Side-chain choices for a nanobody against an AsnC family regulator

The target is an AsnC family transcriptional regulator from Nocardiaceae. The site is a largely hydrophobic surface of strands and neighboring loops, with a few charged residues and a contribution from a helix.

Target sequence: MGLRDSTETTAHDDGKDGPVVQAYVLIQTEVGKAAAIAATLSRITGVDSAEDVVGPYDVIARVGAPAEAALSDVVDDMKKVRGITRILTCQIAAPAAPTEN

Starting nanobody (VHH): QVQLVESGGGLVQAGGSLRLSCAASGFTIPPVLMAWFRRAPGKEREFVAAILPSVDFTFYTDSVKGRFTISRDHAKNTVSLQMNSLRPEDTAVYYCAAFVEREGDDSDETKAYWGQGTRVTVSA

A model of the two together, with the target as the first chain:
């Protein structure tokens, strides 16, 4: 019982404003390429911003899409950028809290 | 077992301050991102603030920028949300979330863990 159990069955009957799916994407790059890769990622449709940072990740991007499938497509486009060595997606906005096993 | 336990909620008048805390335990793999979300009455759960614990890099939703500060307390292994200049529209249940790398073949997605929430009520 100590795991997450805050799954709220949320009524979506408002229906008027479809949910926006948002994520922070944490990126590791080849040494010395973070700034160039951040600039390249910023031009991809669905990438709201991308910034090079100092730490265990080299670039942090904010991604938005109208649906989860579209979010996945944006991330797939990001993966095509040469010099990315690791990519992790943290979905942060959804109509209901994600429940995962 | 992984646990996220929020505390610090309560009743406060508009213009006041509260500090929420999230105690995290039981993680075998440290979270890559920790965040606060909130659910106002009659609304969907929404993002409030996040921190990358390894570098203390922070993010905020627009409506709370300049009023809320997310931070990490290394001594207590907690993530906190300092909420200043509170408004009635900040009334919500506030949830702590932690995102952890998935091991194995699914390396580009994370697993999310959620706390049970702490209630914040801001009266006019």
């Amino acid at each position: 019982m100590g795991l997450r159990d805050s799954t709220e069955t949320t009524a979506h009957d408002d229906g008027k404003d479809g949910p926006v799916v948002q994520a922070y994407v944490l990126i590791q790059t080849e040494v010395g390429k973070a700034a160039a890769i951040a600039a390249t990622l910023s031009r991809i449709t669905g990438v709201d911003s991308a910034e090079d940072v100092v730490g265990p990740y080299d670039v942090i991007a904010r991604v938005g899409a109208p649906a989860e499938a579209a979010l996945s497509d944006v991330v797939d486009d990001m993966k095509k950028v040469r010099g990315i060595t690791r990519i992790l997606t943290c979905q942060i906005a959804a109509p209901a809290a994600p429940t995962e096993n | 077992q992984v646990q996220l336990v929020e505390s610090g909620g309560g009743l406060v008048q508009a213009g006041g301050s509260l500090r929420l805390s999230c105690a995290a335990s039981g993680f075998t793999i440290p979270p890559v991102l920790m965040a606060w979300f909130r659910r106002a009455p009659g609304k969907e759960r929404e993002f409030v603030a996040a921190i990358l614990p390894s570098v203390d890099f922070t993010f905020y939703t627009d409506s709370v920028k300049g009023r809320f500060t997310i931070s990490r307390d290394h001594a207590k292994n907690t993530v906190s949300l300092q909420m200043n200049s509170l408004r009635p529209e900040d009334t919500a249940v506030y949830y702590c979330a932690a995102f952890v790398e998935r091991e194995g073949d699914d390396s580009d997605e994370t697993k999310a863990y959620w706390g049970q929430g702490t209630r914040v009520t801001v009266s006019a």

None of these binders was made or assayed, so every structure and binding effect is a prediction. Residues are numbered sequentially along each chain, not by an antibody scheme. Each candidate is built from and compared with the incumbent, the best design so far, and all substitutions are in the binder.

1. What does adding a hydroxyl in CDR2 with F57Y do? Result: Predicted binding is essentially unchanged, and the starting design remains the incumbent. Tyr57 keeps the ring's contacts with target Val53 and Ile60 and adds a hydrogen bond to Glu51. The pose shifts, however, and binder Trp114 leaves target Pro98, which may offset the new bond.

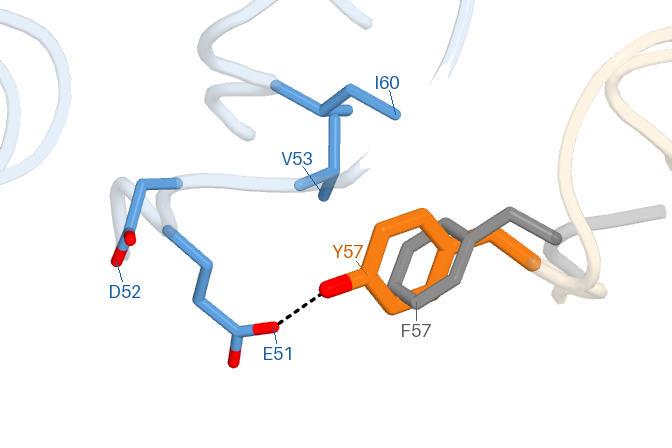
F57Y is shown with the old side chain in gray, the new one in orange, and target Glu51, Asp52, Val53 and Ile60 in blue. Dashes in these pictures mark polar contacts in a single prediction; the text goes by what most predictions agree on, which may be fewer bonds.

2. How does L33M, a more flexible side chain in CDR1, compare? Result: It is predicted to be tolerated, without displacing the incumbent. Leu33 rests against target Cys90, and methionine reaches Tyr24 as well. Again the binder moves, and its Trp114 loses target Pro98.

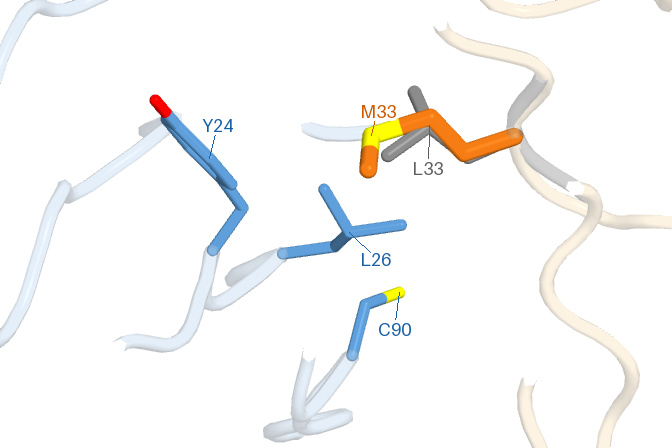
L33M is shown by target Tyr24, Leu26 and Cys90, with the old binder superimposed on the new pose.

3. What follows from placing a ring in CDR3 with A112F? Result: The candidate ranks about the same, so Ala112 stays. Although the pose shifts, neither side chain makes lasting contact with the target, which probably explains the indifference.

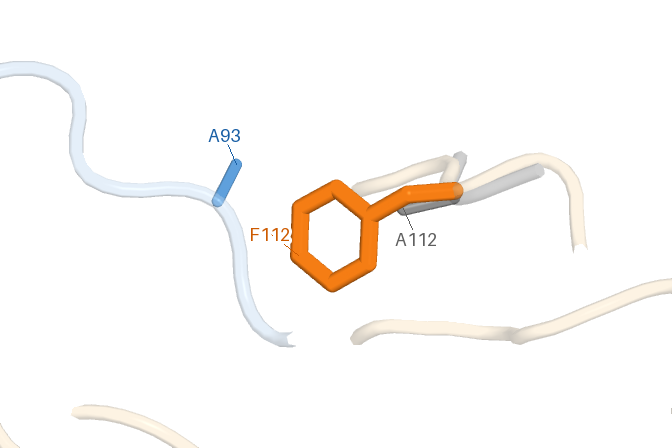
A112F is shown with target Ala93, the old binder overlaid on the new pose.

4. What happens when E109G removes a CDR3 side chain? Result: Predicted affinity holds roughly level, and Glu109 is retained. The glutamate only grazes target Thr89, and glycine, in a shifted pose, brushes Leu88 and Thr89. The charge here appears to contribute little.

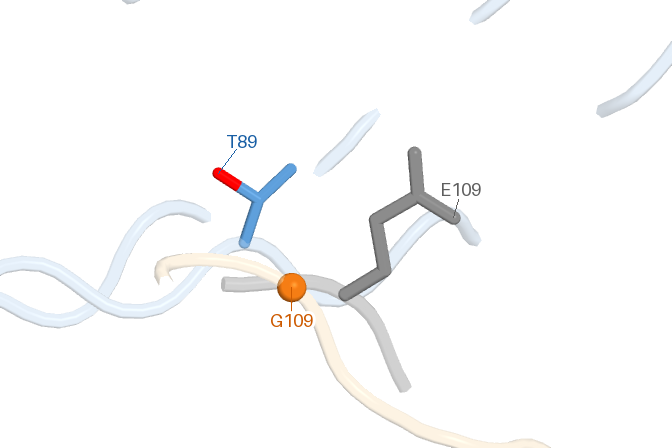
E109G is shown beside target Thr89.

5. How does the shorter side chain of L52V fare in CDR2? Result: It is predicted to boost binding, and the candidate becomes the incumbent. Valine meets target Leu26 and Ile60, just as leucine did. As the pose adjusts, binder Leu33 gains target Tyr24, while binder Asp108 loses one hydrogen bond to target Thr89 and binder Trp114 parts from target Pro98. A compact residue may fit this hydrophobic patch better, though the contacts alone do not explain the gain.

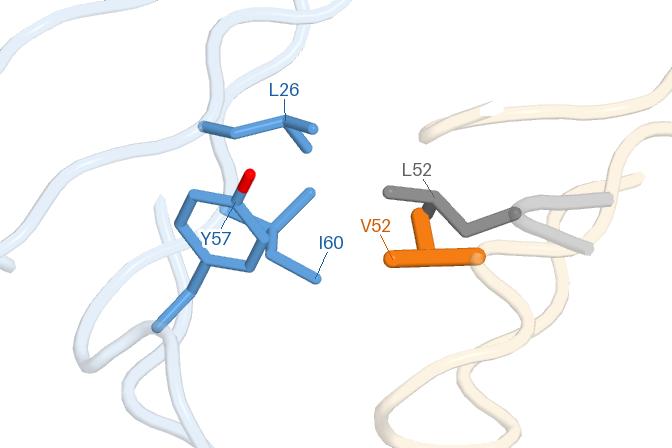
L52V is shown among target Leu26, Tyr57 and Ile60.

6. What is the effect of F99P in CDR3? Result: It ranks far worse and is set aside. Phe99 lies along target Cys90, Gln91 and Ile92, whereas the proline candidate cannot be placed reliably. Losing the aromatic ring and constraining the backbone could both contribute.

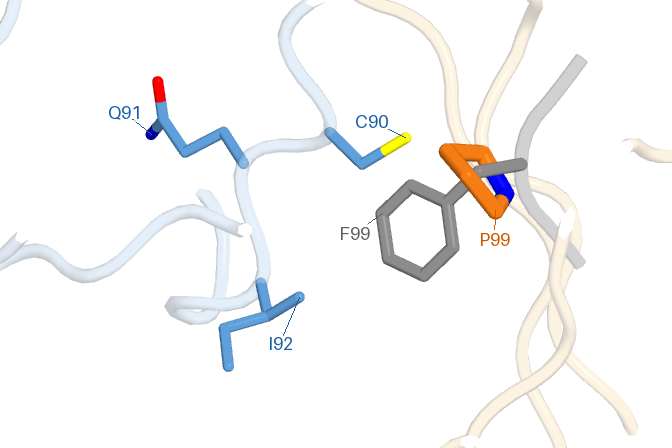
F99P is shown by target Cys90, Gln91 and Ile92, with the variant overlaid on the earlier design's pose.

7. How does an aromatic residue in CDR1, L33Y, compare? Result: Predicted binding is reduced, so Leu33 stays. Tyrosine keeps target Cys90 and hydrogen-bonds to the Gln91 backbone, but gives up Tyr24. The pose shifts, separating binder Val32, Val52 and Phe57 from target Leu26, Ile60 and Glu51, respectively. The ring seems to gain its bond at the expense of the surrounding fit.

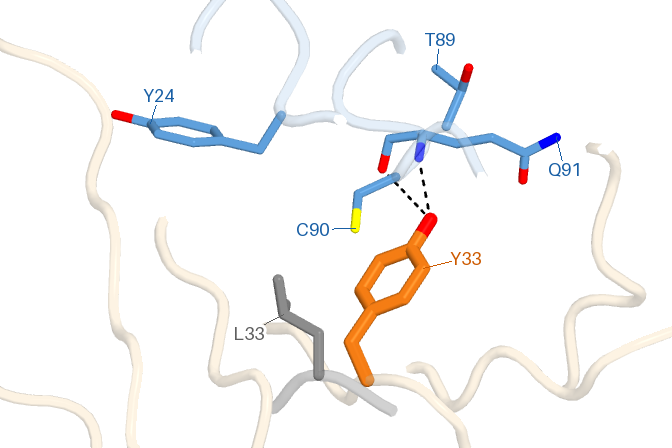
L33Y is shown with target Tyr24, Thr89, Cys90 and Gln91.

8. What about V32F, one position earlier? Result: It is predicted to be severely damaging and is not kept. Val32 sits against target Leu26 and Leu88, and with phenylalanine no dependable binding geometry emerges. The space by these leucines is plausibly too tight for a ring.

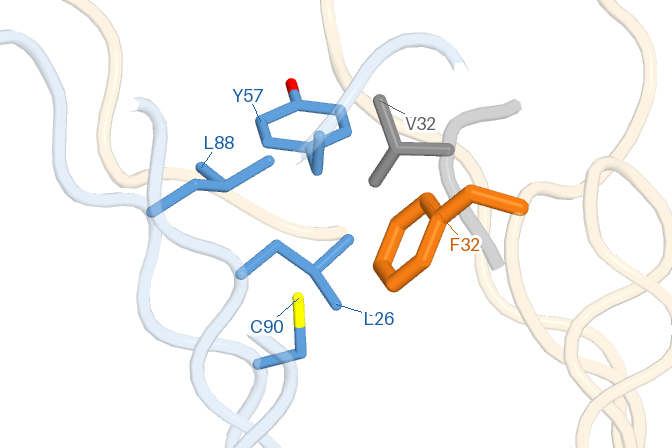
V32F is shown near target Leu26, Tyr57, Leu88 and Cys90.

9. What does a hydroxyl on the CDR3 ring, F99Y, change? Result: Predicted affinity increases, and Tyr99 joins Val52 in the incumbent. Phenylalanine touched target Cys90, Gln91 and Ile92; tyrosine stays against Cys90 and hydrogen-bonds to the Gln91 backbone. That bond likely accounts for the gain, even though binder Thr110 loses contact with target Leu88.

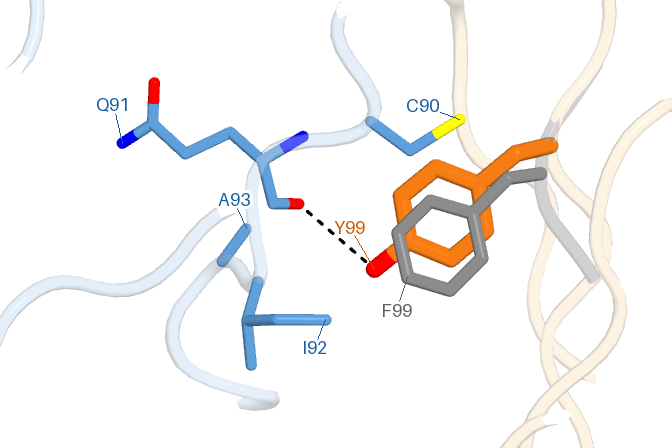
F99Y is shown alongside target Cys90, Gln91, Ile92 and Ala93.

10. How does an aliphatic residue at the same position, Y99L, perform? Result: Predicted binding is greatly reduced, and Tyr99 stays. Leucine touches target Cys90 and Gln91 but lacks the hydrogen bond. New contacts from binder Val32 and Thr110 to target Leu88, and a bond from binder Glu101 to target Tyr57, do not compensate. Hydrophobicity alone appears insufficient here.

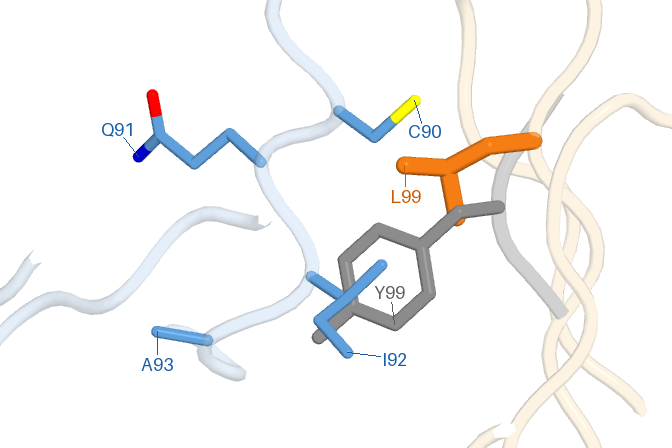
Y99L is shown with target Cys90, Gln91, Ile92 and Ala93.

11. What does T110Y do further along CDR3? Result: It ranks far worse, leaving the incumbent in place. Thr110 pairs backbone to backbone with target Thr89 and also bonds to that backbone through its side chain. Tyrosine leans on Thr89 and Cys90 with neither bond. Binder Glu101 gains a bond to target Tyr57, but binder Val52, Val55 and Asp108 lose packing against target Leu26, Gly55 and Lys79, respectively. The bulk probably pries the loop off the strand.

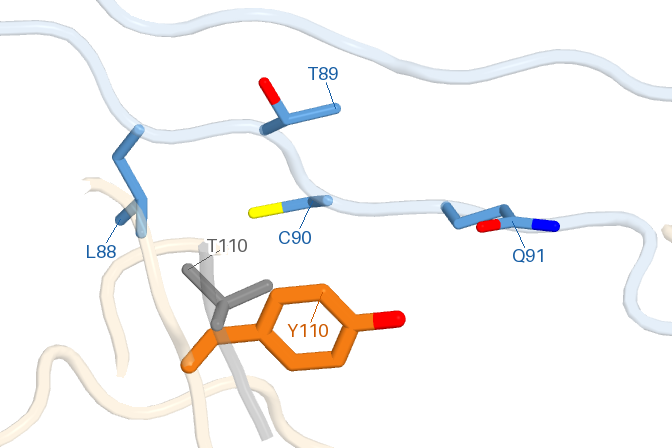
T110Y is shown against target Leu88, Thr89, Cys90 and Gln91.

12. And a small polar alternative, T110N? Result: Predicted affinity decreases sharply, so Thr110 is retained. Asparagine still bonds to the backbone of target Thr89, but the main-chain pairing disappears. Binder Asp108 also loses its own pairing with Thr89 and its contact with target Ile87. Threonine's branched, strand-favoring shape may be what keeps this segment aligned.

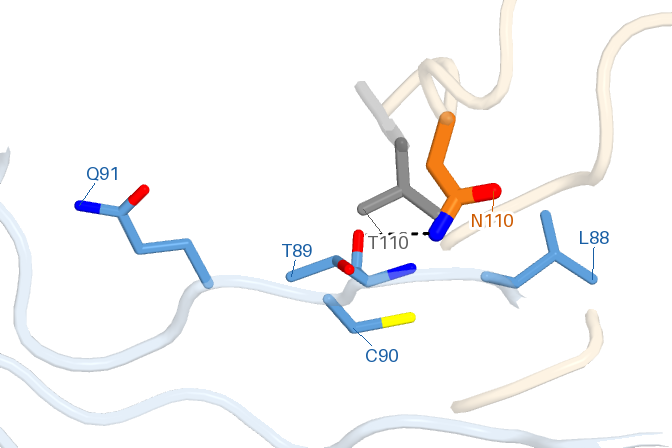
T110N is shown beside target Leu88, Thr89, Cys90 and Gln91.

13. Back in CDR1, what comes of L33W? Result: It is predicted to diminish binding greatly and is dropped. Leu33 fits against target Tyr24 and Cys90, while the tryptophan candidate yields no trustworthy pose. With methionine tolerated and tyrosine worse, the trend suggests a limit on bulk.

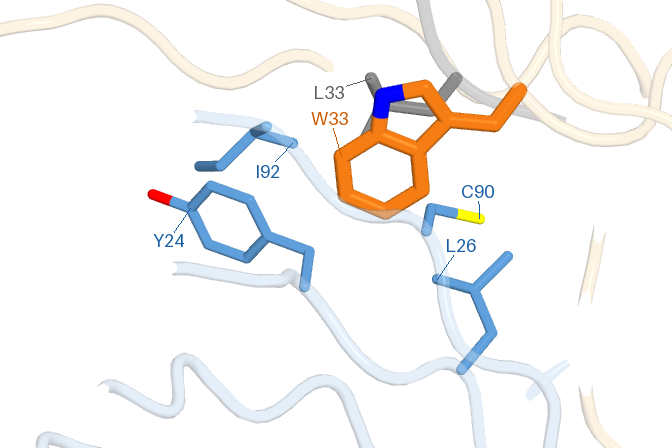
L33W is shown among target Tyr24, Leu26, Cys90 and Ile92.

14. What happens when E101L trades a CDR3 charge for a hydrophobic group? Result: The candidate ranks worse, and Glu101 stays. Both side chains contact target Leu88, but only glutamate forms a salt bridge with Arg86. Losing that charge pair is the likely cost.

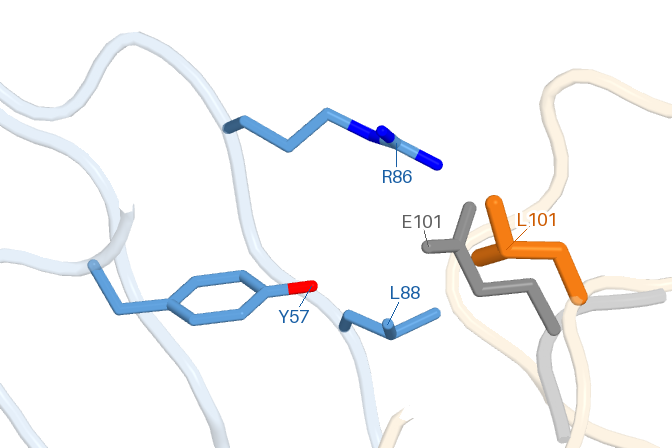
E101L is shown with target Tyr57, Arg86 and Leu88.

15. How does F57L fare in CDR2? Result: It is predicted to be damaging, so Phe57 is kept. The ring spans target Glu51, Val53 and Ile60, whereas leucine reaches only Ile60. Binder Val52 and Val55 also lose target Leu26 and Gly55, although binder Thr110 regains target Leu88. Since tyrosine is tolerated, an aromatic ring may help seat the whole loop.

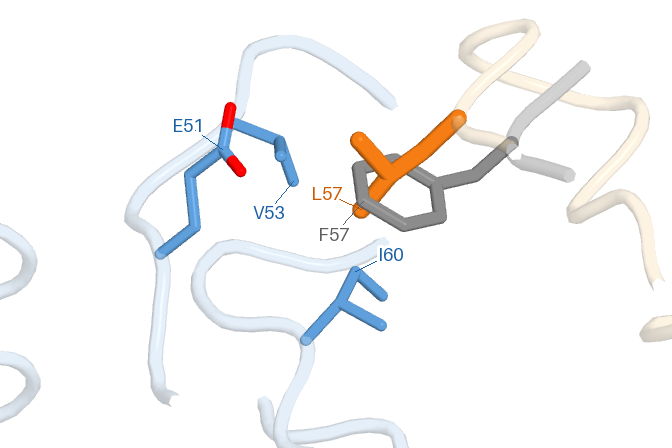
F57L is shown near target Glu51, Val53 and Ile60.

16. What about replacing the nearby CDR2 ring, with F59V? Result: It is predicted to be advantageous, and this candidate becomes the incumbent. Phe59 touched target Tyr24 and Ile60, and valine keeps only Tyr24. Binder Phe57 also moves off target Glu51 and Val53. These losses do not explain the improvement, though relief of crowding is one possibility.

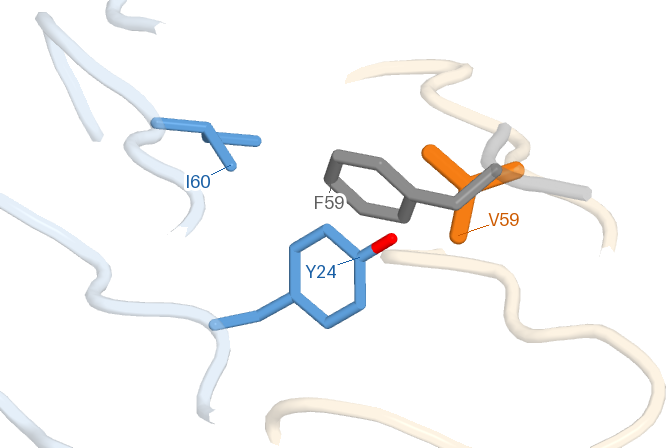
F59V is shown beside target Tyr24 and Ile60.

17. What does trimming the CDR3 tyrosine to a methyl group, Y99A, do? Result: Predicted affinity decreases steeply, and the incumbent stands. Alanine still touches target Cys90 but loses both the packing and the hydrogen bond at Gln91. Target Ile92 meets binder Leu33 and loses binder Phe47. As with leucine and proline, the outcome points to a need for an aromatic ring.

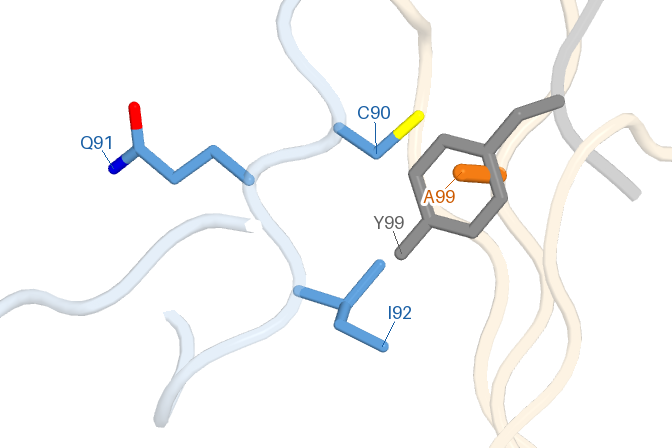
Y99A is shown with target Cys90, Gln91 and Ile92.

The best design overall carries L52V/F59V/F99Y. It ranks far better than the start, and its interface is predicted with confidence.

Final sequence: QVQLVESGGGLVQAGGSLRLSCAASGFTIPPVLMAWFRRAPGKEREFVAAIVPSVDFTVYTDSVKGRFTISRDHAKNTVSLQMNSLRPEDTAVYYCAAYVEREGDDSDETKAYWGQGTRVTVSA

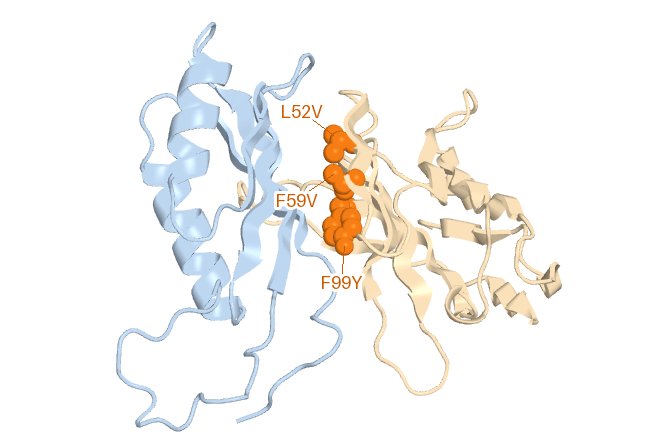
The whole final complex is shown with the target in pale blue, the binder in pale orange, and the side chains that differ from the start as orange spheres.

The predictions favor a binder whose CDR3 follows the target strand from Arg86 to Gln91. Binder position 99 does best with an aromatic ring, preferably tyrosine, which reaches the backbone of target Gln91. Threonine is favored at 110 for pairing with target Thr89, and glutamate at 101 for its salt bridge to target Arg86. Binder Asp108 also pairs with Thr89 and bridges to target Lys79, although it was never varied.

On the hydrophobic surface around target Tyr24, Leu26 and Ile60, the predictions favor valine at binder positions 32, 52 and 59, leucine or methionine at 33, and phenylalanine or tyrosine at 57. Binder Ser54 and Val55 cover the target loop around Pro56, and framework Phe37 and Phe47 meet target Ile92, all without alternatives to compare. The substitutions at binder positions 109 and 112 make little difference. The changes to avoid, by these predictions, are aromatic bulk at 32, 33 or 110, asparagine at 110, loss of the ring at 57 or 99, and loss of the charge at 101.